# Designing a nanobody against a Geobacteraceae transposase domain

The target is a Geobacteraceae transposase IS204/IS1001/IS1096/IS1165 zinc-finger domain-containing protein, possibly just one domain of it.

Target sequence: MGGYTFYSAILGLSSEWRISDVTVDEQTGITELHIKSQGAKIRCCPTCGADVASAGARRARWLHDNHLNIRFLISAVIPVMTCEHCGKVKFPVPWEQSGTELQELEKA

Starting nanobody, numbered sequentially: QVQLQESGGGLVQAGGSLRLSCVASGRIPSNDVTVWFRQAPGKERKFVAAIRRGDTLYAESVKGRFTISRDNAKNTVHLQMNSLKPEDTAVYYCHSGEIGGPEEYWGKGTQVTVSS

Predicted complex (target, then binder):
């Protein structure tokens, strides 16, 4: 049990997601959680149900809101997926409802 | 170095109440998060409730039934468990850790058994 158990609990992480590192920006004091996927997948387009295809990956960051009033950032590498009918498909993350994405980049 | 000791567990009938305590020795957590987890036989350890200063967070399965609180004068965190159900049967663990740090501390656990 590393020191990351508390963060995983706050984020509601399942076994498909793991915190790989925790860093602190000395200038701002903001704690940043580095999270990696361990088998997280989407199988079909959430809008229309068609197959999805990989279109690369992107690094994204979120500012996490939580009921403990703890400010921290989440950094993760997220697959970019496409659907022939709907275009780019957003890969779901467990903290989607409690985090505000700071930067989202589309990749071809 | 922080030492954590849970107490207050035991056997109780469904619908009853128990009050768990977690006493920390050593340093006083000013920015620490204290968390209760529980582990039923054959299952993974699951989050129950957390407190940081005056802010609290609860697992959905215990919301409205359990209350976490802190007594800073006694360096103690409590978990008041009301309306207990057999599904609440587990070993309850107290956990503490600082924000921004990887270090964490665990107690040895206290058994709660809720009979129907």
């Amino acid at each position: 049990m590393g020191g990351y158990t508390f963060y995983s609990a706050i984020l509601g992480l399942s076994s498909e997601w793991r915190i790989s590192d925790v860093t602190v920006d000395e200038q701002t004091g903001i704690t940043e959680l580095h999270i990696k996927s361990q088998g997280a997948k989407i199988r079909c387009c959430p809008t229309c149900g068609a197959d999805v295809a990989s279109a690369g990956a992107r690094r994204a960051r979120w500012l996490h809101d939580n009921h403990l009033n703890i400010r921290f950032l989440i950094s993760a590498v997220i697959p970019v997926m496409t659907c022939e009918h709907c275009g780019k498909v957003k890969f779901p993350v467990p903290w989607e409802q409690s985090g505000t994405e700071l930067q989202e980049l589309e990749k071809a | 170095q922080v030492q954590l000791q849970e107490s207050g567990g035991g056997l109780v009938q469904a619908g009853g109440s128990l009050r768990l305590s977690c006493v920390a020795s050593g340093r006083i957590p000013s920015n620490d998060v204290t968390v209760w987890f529980r582990q039923a036989p054959g299952k993974e350890r699951k989050f129950v409730a957390a407190i940081r200063r005056g802010d609290t967070l609860y697992a959905e399965s215990v919301k409205g039934r359990f209350t976490i609180s802190r007594d800073n004068a006694k360096n103690t965190v409590h978990l008041q468990m009301n309306s207990l159900k057999p599904e609440d049967t587990a070993v309850y663990y107290c956990h503490s850790g600082e924000i921004g740090g990887p270090e964490e501390y665990w107690g040895k656990g206290t058994q709660v058994t809720v009979s129907s």

All structures and outcomes here are computational predictions, not measurements.

## CDR2 and the target's L68 loop

Would the nanobody bind better or worse after R52->S?

Result: Worse, the prediction says. In CDR2, R52 hydrogen-bonds to the backbone of target L68 and N69 and rests against I70. Serine is probably too short to do the same, and no reliable pose emerges.

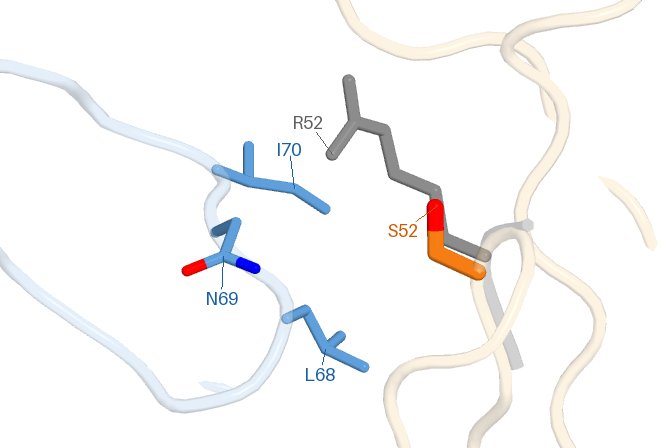
R52->S beside target L68, N69 and I70, with the old side chain gray, the new one orange and the target blue. The close-ups each come from a single predicted structure, whose polar contacts are dashed; the text follows the consensus of the predictions, so the two can differ.

Is binding diminished with R52->V and L57->H?

Result: Yes, predicted binding drops. Valine lacks arginine's hydrogen-bonding side chain, and polar histidine replaces a CDR2 leucine touching target I10, H67 and L68. Without a dependable pose, their effects cannot be separated.

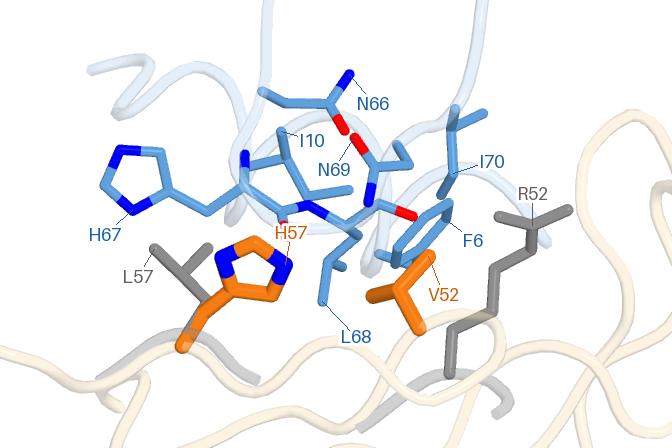
R52->V and L57->H, laid onto the earlier pose, near target F6, I10 and N66 to I70.

## CDR1, CDR2 and the target's F6 helix

Does V35->P make a better, worse or equivalent binder?

Result: Better, as modelled. In CDR1, V35 only grazes target F6, while proline's compact ring sits against it, plausibly a snugger fit. Binder P102 also gains target Y4, though A50 loosens from target L68. P35 is carried forward.

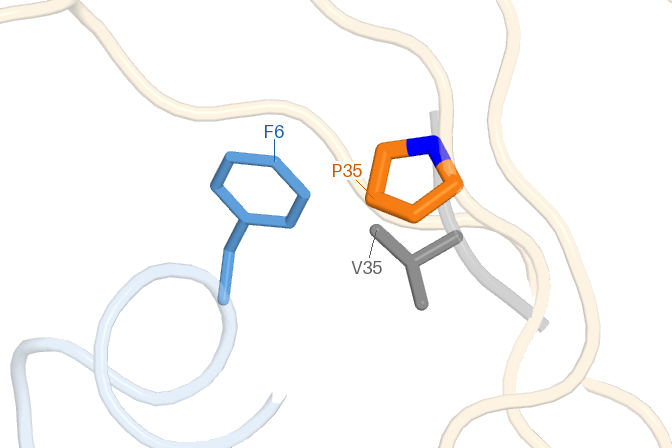
V35->P beside target F6.

Should we worry about combining V33->I, P35->L, R52->S and G101->I?

Result: Yes, binding is predicted to worsen. Two CDR1 residues touching target F6 grow, as does a CDR3 glycine near target Y4 and Y7. The placement becomes uncertain, as it does with R52->S alone, so the larger side chains need not be responsible.

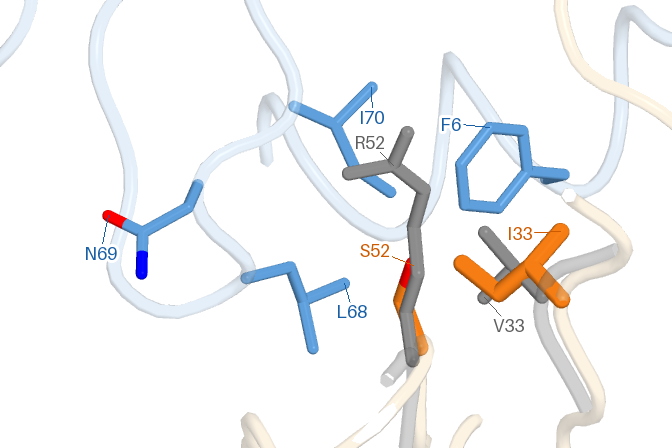
R52->S and V33->I near target F6, L68, N69 and I70.

How does P35->N with L57->I stack up against the best design so far?

Result: Behind it in predicted binding. I57 keeps leucine's contacts with target I10 and L68 and adds H67, but polar N35 hardly reaches target F6, and binder E104 loses its packing against target T5. Poorer cover for F6 is a plausible cause.

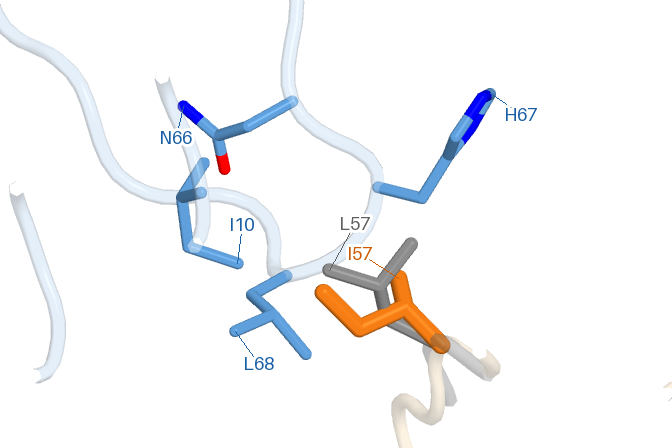
L57->I beside target I10, N66, H67 and L68.

Would R52->D with I99->Q hurt the nanobody's grip?

Result: Yes, predicted binding is far weaker. Short, negative aspartate cannot donate arginine's hydrogen bonds to the target backbone. Glutamine replaces a CDR3 isoleucine that only brushes target Y7, T31 and I70. No convincing pose remains.

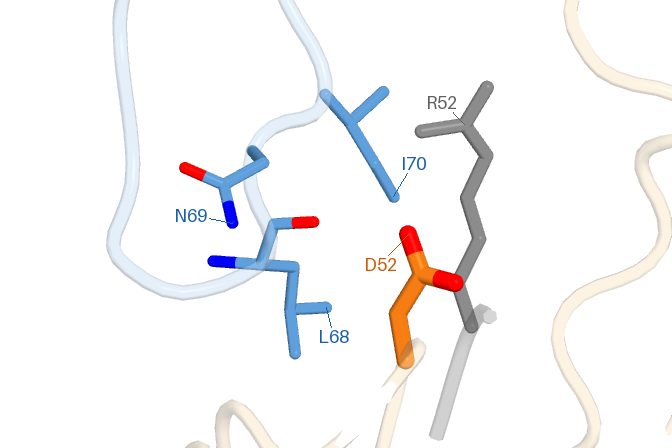
R52->D beside target L68, N69 and I70.

Is binding better or worse after L57->F?

Result: Worse, by prediction. Leucine touches target I10 and L68, whereas phenylalanine touches L68 and I70 in a shifted pose. Despite new contacts elsewhere, framework F37 and F47 leave target A9, and R52 loses its bond to target L68. The ring may be too bulky for the original arrangement.

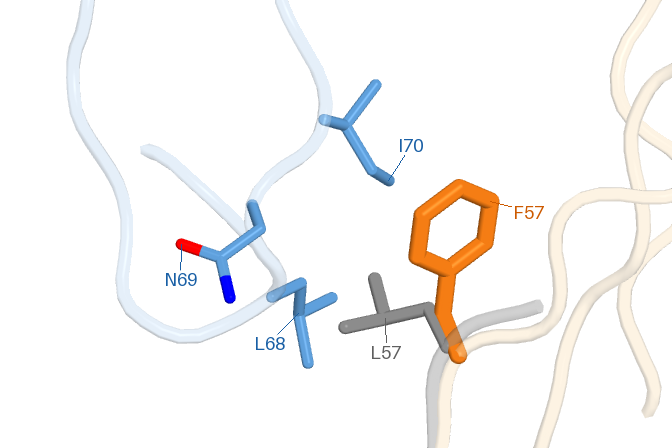
L57->F near target L68, N69 and I70, with the old binder laid onto the new pose.

Do R52->F, D55->M, E98->M and I99->V together diminish binding?

Result: Yes, it is predicted to fall. The pose moves, and F52 lies against target F6, Y7, I70 and F72, while M55, M98 and V99 make only glancing contacts. The added hydrophobic packing apparently cannot replace the hydrogen bonds from R52 and D55 to the target's L68 loop.

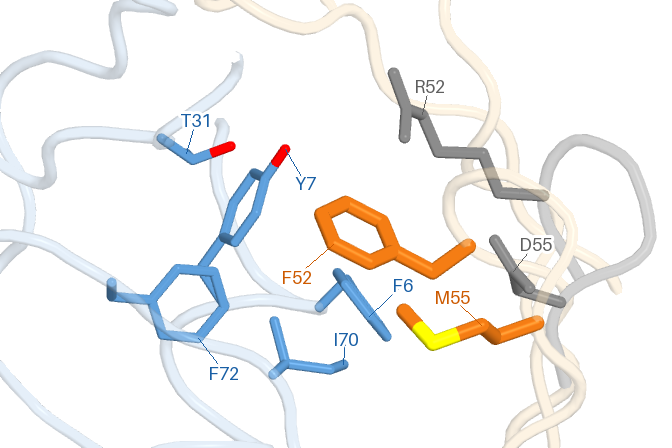
R52->F and D55->M near target F6, Y7, T31, I70 and F72, with the old binder laid onto the new pose.

## CDR3 and the target's N-terminal stretch

Is a candidate with A50->Y, D55->L, L57->S and E104->A better, worse or equivalent?

Result: Far worse, computationally. Alanine cannot make E104's hydrogen bonds from CDR3 to target Y4 and T5, nor leucine D55's bond to target N69. Near target L68, position 50 grows and position 57 shrinks. The pose is unresolved, so no single edit takes the blame.

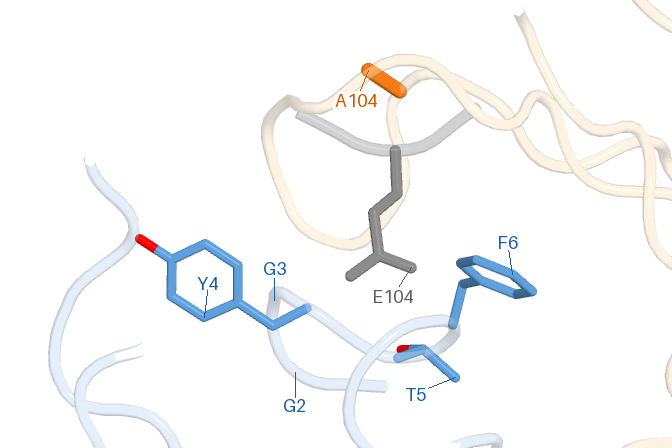
E104->A, laid onto the earlier pose, beside target G2 to F6.

Is there reason to fear that N31->H with I99->L wrecks binding?

Result: No, predicted binding improves greatly. In CDR1, N31 has no lasting contact, but histidine hydrogen-bonds to target Y7 and nestles against Y7, T31 and I70. Position 99 trades light contact with those residues for packing on target V24. The edits may complement each other, and both are kept.

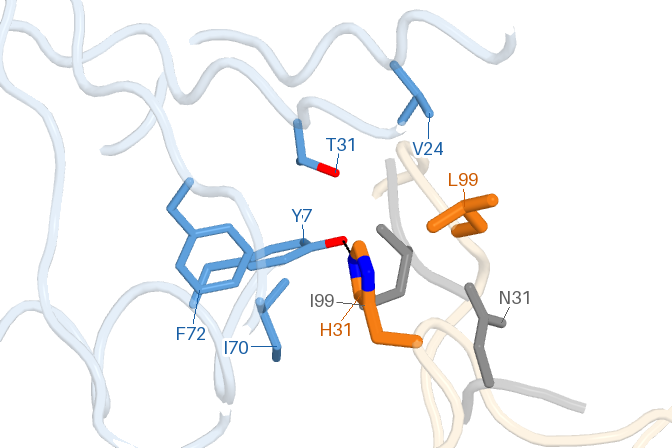
N31->H and I99->L near target Y7, V24, T31, I70 and F72, with the old binder laid onto the new pose.

How does a candidate with H31->N, R52->W, P102->G and E104->S compare with the best design so far?

Result: Far behind in the prediction. These edits replace the side chains that hydrogen-bond to target Y7, the L68 loop and T5, along with the proline against target Y4. With so much changed, no trustworthy pose is found.

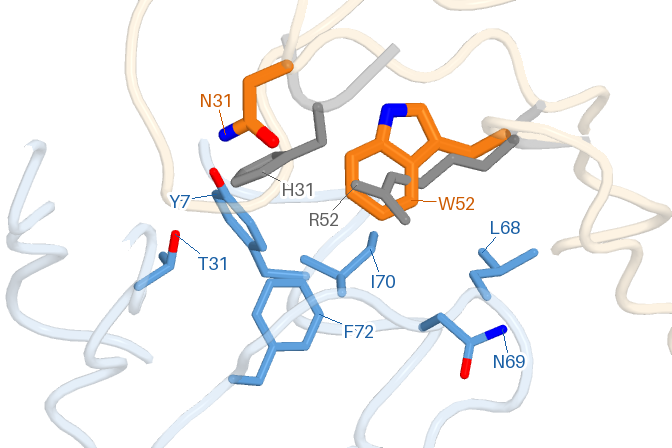
R52->W and H31->N, laid onto the earlier pose, near target Y7, T31, L68 to I70 and F72.

## Around target F6 and Y7

Would P35->V hurt the grip?

Result: Yes, the modelled loss is large. Valine still contacts target F6 this time, but binder H31 lets go of target Y7 and T31. Proline may therefore help by shaping CDR1, beyond simply touching F6.

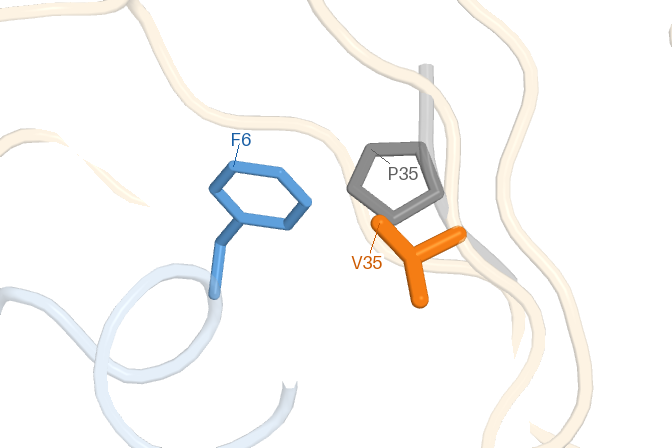
P35->V beside target F6.

Would binding be better or worse with P35->V and R52->F?

Result: Much worse, the model suggests. P35->V is costly alone, and phenylalanine also removes R52's hydrogen bonds to the backbone of target L68 and N69. The complex has no well-defined pose.

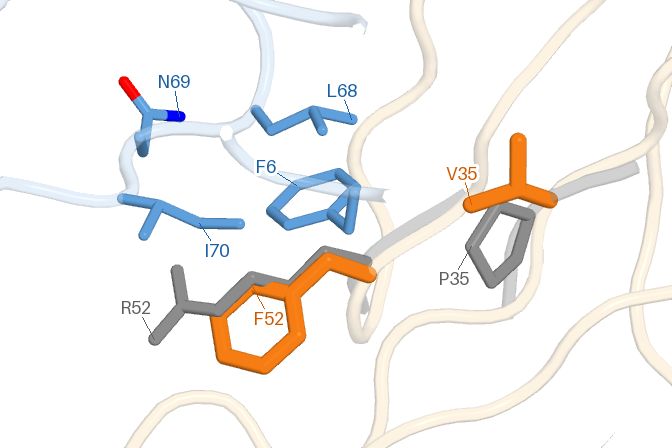
R52->F and P35->V near target F6, L68, N69 and I70.

Is binding diminished by A50->V with L99->W?

Result: Yes, sharply in the prediction. V50 presses more closely on target F6 and L68, while position 99 moves from target V24 to Y7. Binder H31 loses target T31 and I70, perhaps crowded by tryptophan, though neither edit is isolated.

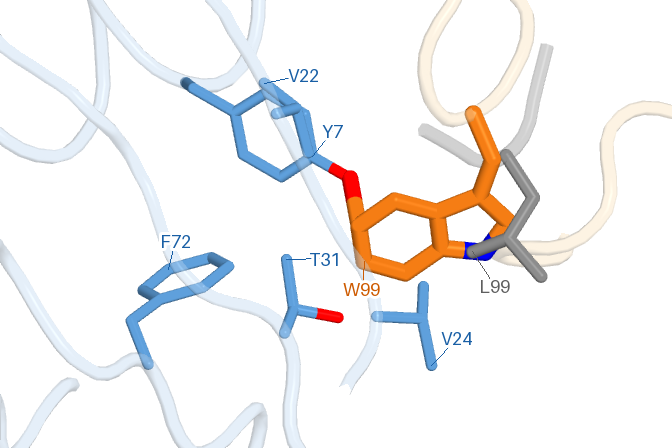
L99->W near target Y7, V22, V24, T31 and F72.

Is P35->A better, worse or equivalent?

Result: Far worse, as computed. Alanine makes no stable contact with target F6, and binder H31 again loses target Y7 and T31. A smaller nonpolar side chain apparently cannot stand in for proline's ring.

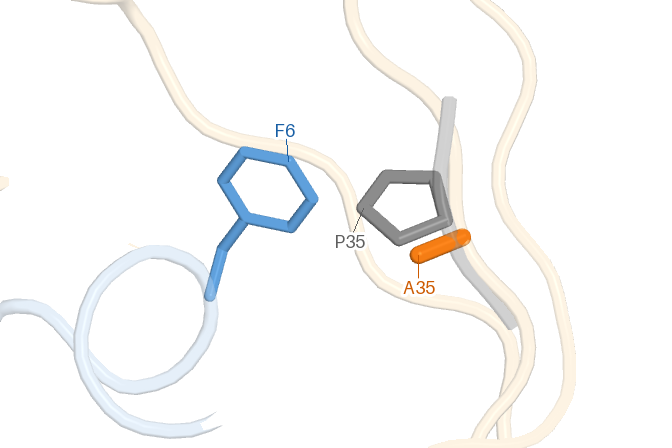
P35->A beside target F6.

Should D55->N with G97->F worry us?

Result: No, predicted binding stays about level. In CDR3, F97 reaches target F6 and Y7, where glycine has no regular contact. However, N55 keeps target L68 without bonding to N69, and binder H31 loses target Y7 and T31. Gains and losses may cancel, and the edits are not kept.

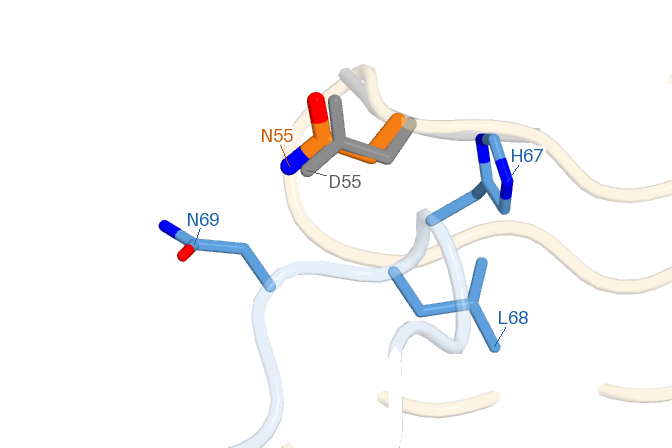
D55->N beside target H67, L68 and N69.

Where does a candidate with D55->N, L57->D, G97->F and L99->P stand against the best design so far?

Result: Ahead in predicted binding. F97 again covers target F6 and Y7, and N55 now retains the bond to target N69. D57 adds target H67 to its L68 contact, while P99 exchanges target V24 for a backbone hydrogen bond to Y7, which binder H31 releases. Since the previous candidate is level, L57->D, L99->P or both appear to tip the balance. All four edits are kept.

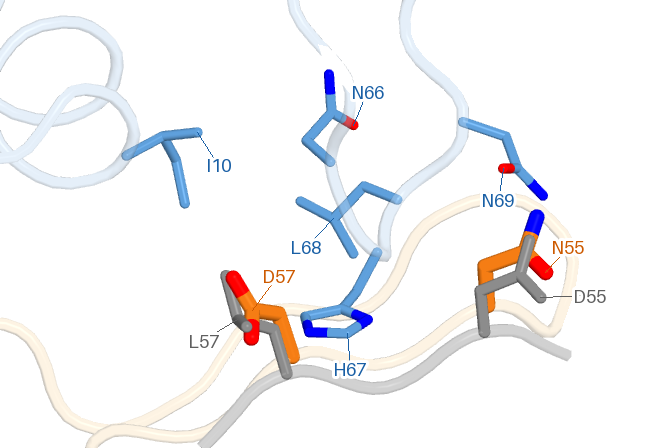
D55->N and L57->D near target I10 and N66 to N69.

## What this target wants

The best design overall carries N31->H, V35->P, D55->N, L57->D, G97->F and I99->P. It has a confidently modelled interface and is predicted to bind far better than the start.

Final nanobody: QVQLQESGGGLVQAGGSLRLSCVASGRIPSHDVTPWFRQAPGKERKFVAAIRRGNTDYAESVKGRFTISRDNAKNTVHLQMNSLKPEDTAVYYCHSFEPGGPEEYWGKGTQVTVSS

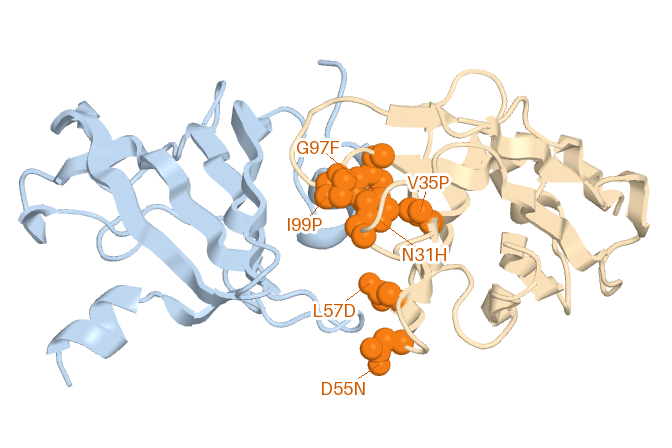
The final complex, with the target pale blue, the binder pale orange and side chains that differ from the start as orange spheres.

On the target's helix, the predictions favor nonpolar cover: binder V33, P35 and F97 around F6, and framework F37, F47 and W106 along T5, A9 and I10. Proline is preferred at 35, where valine and alanine both fare worse. Target Y7 has a hydrogen-bond partner in the leading designs, first H31 and then the P99 backbone.

At the L68 loop, the predictions favor arginine at 52, reaching the target backbone, and aspartate or asparagine at 55 for N69. Position 57 accommodates leucine or, in the final combination, aspartate. Near the target's N-terminus, the favored designs keep P102 against Y4 and E104 bonded to T5.

The predictions discourage replacing R52 or P35, or putting phenylalanine at 57. Larger residues at 50, tryptophan at 99 and loss of E104 also look unfavorable, though each appears only alongside other edits.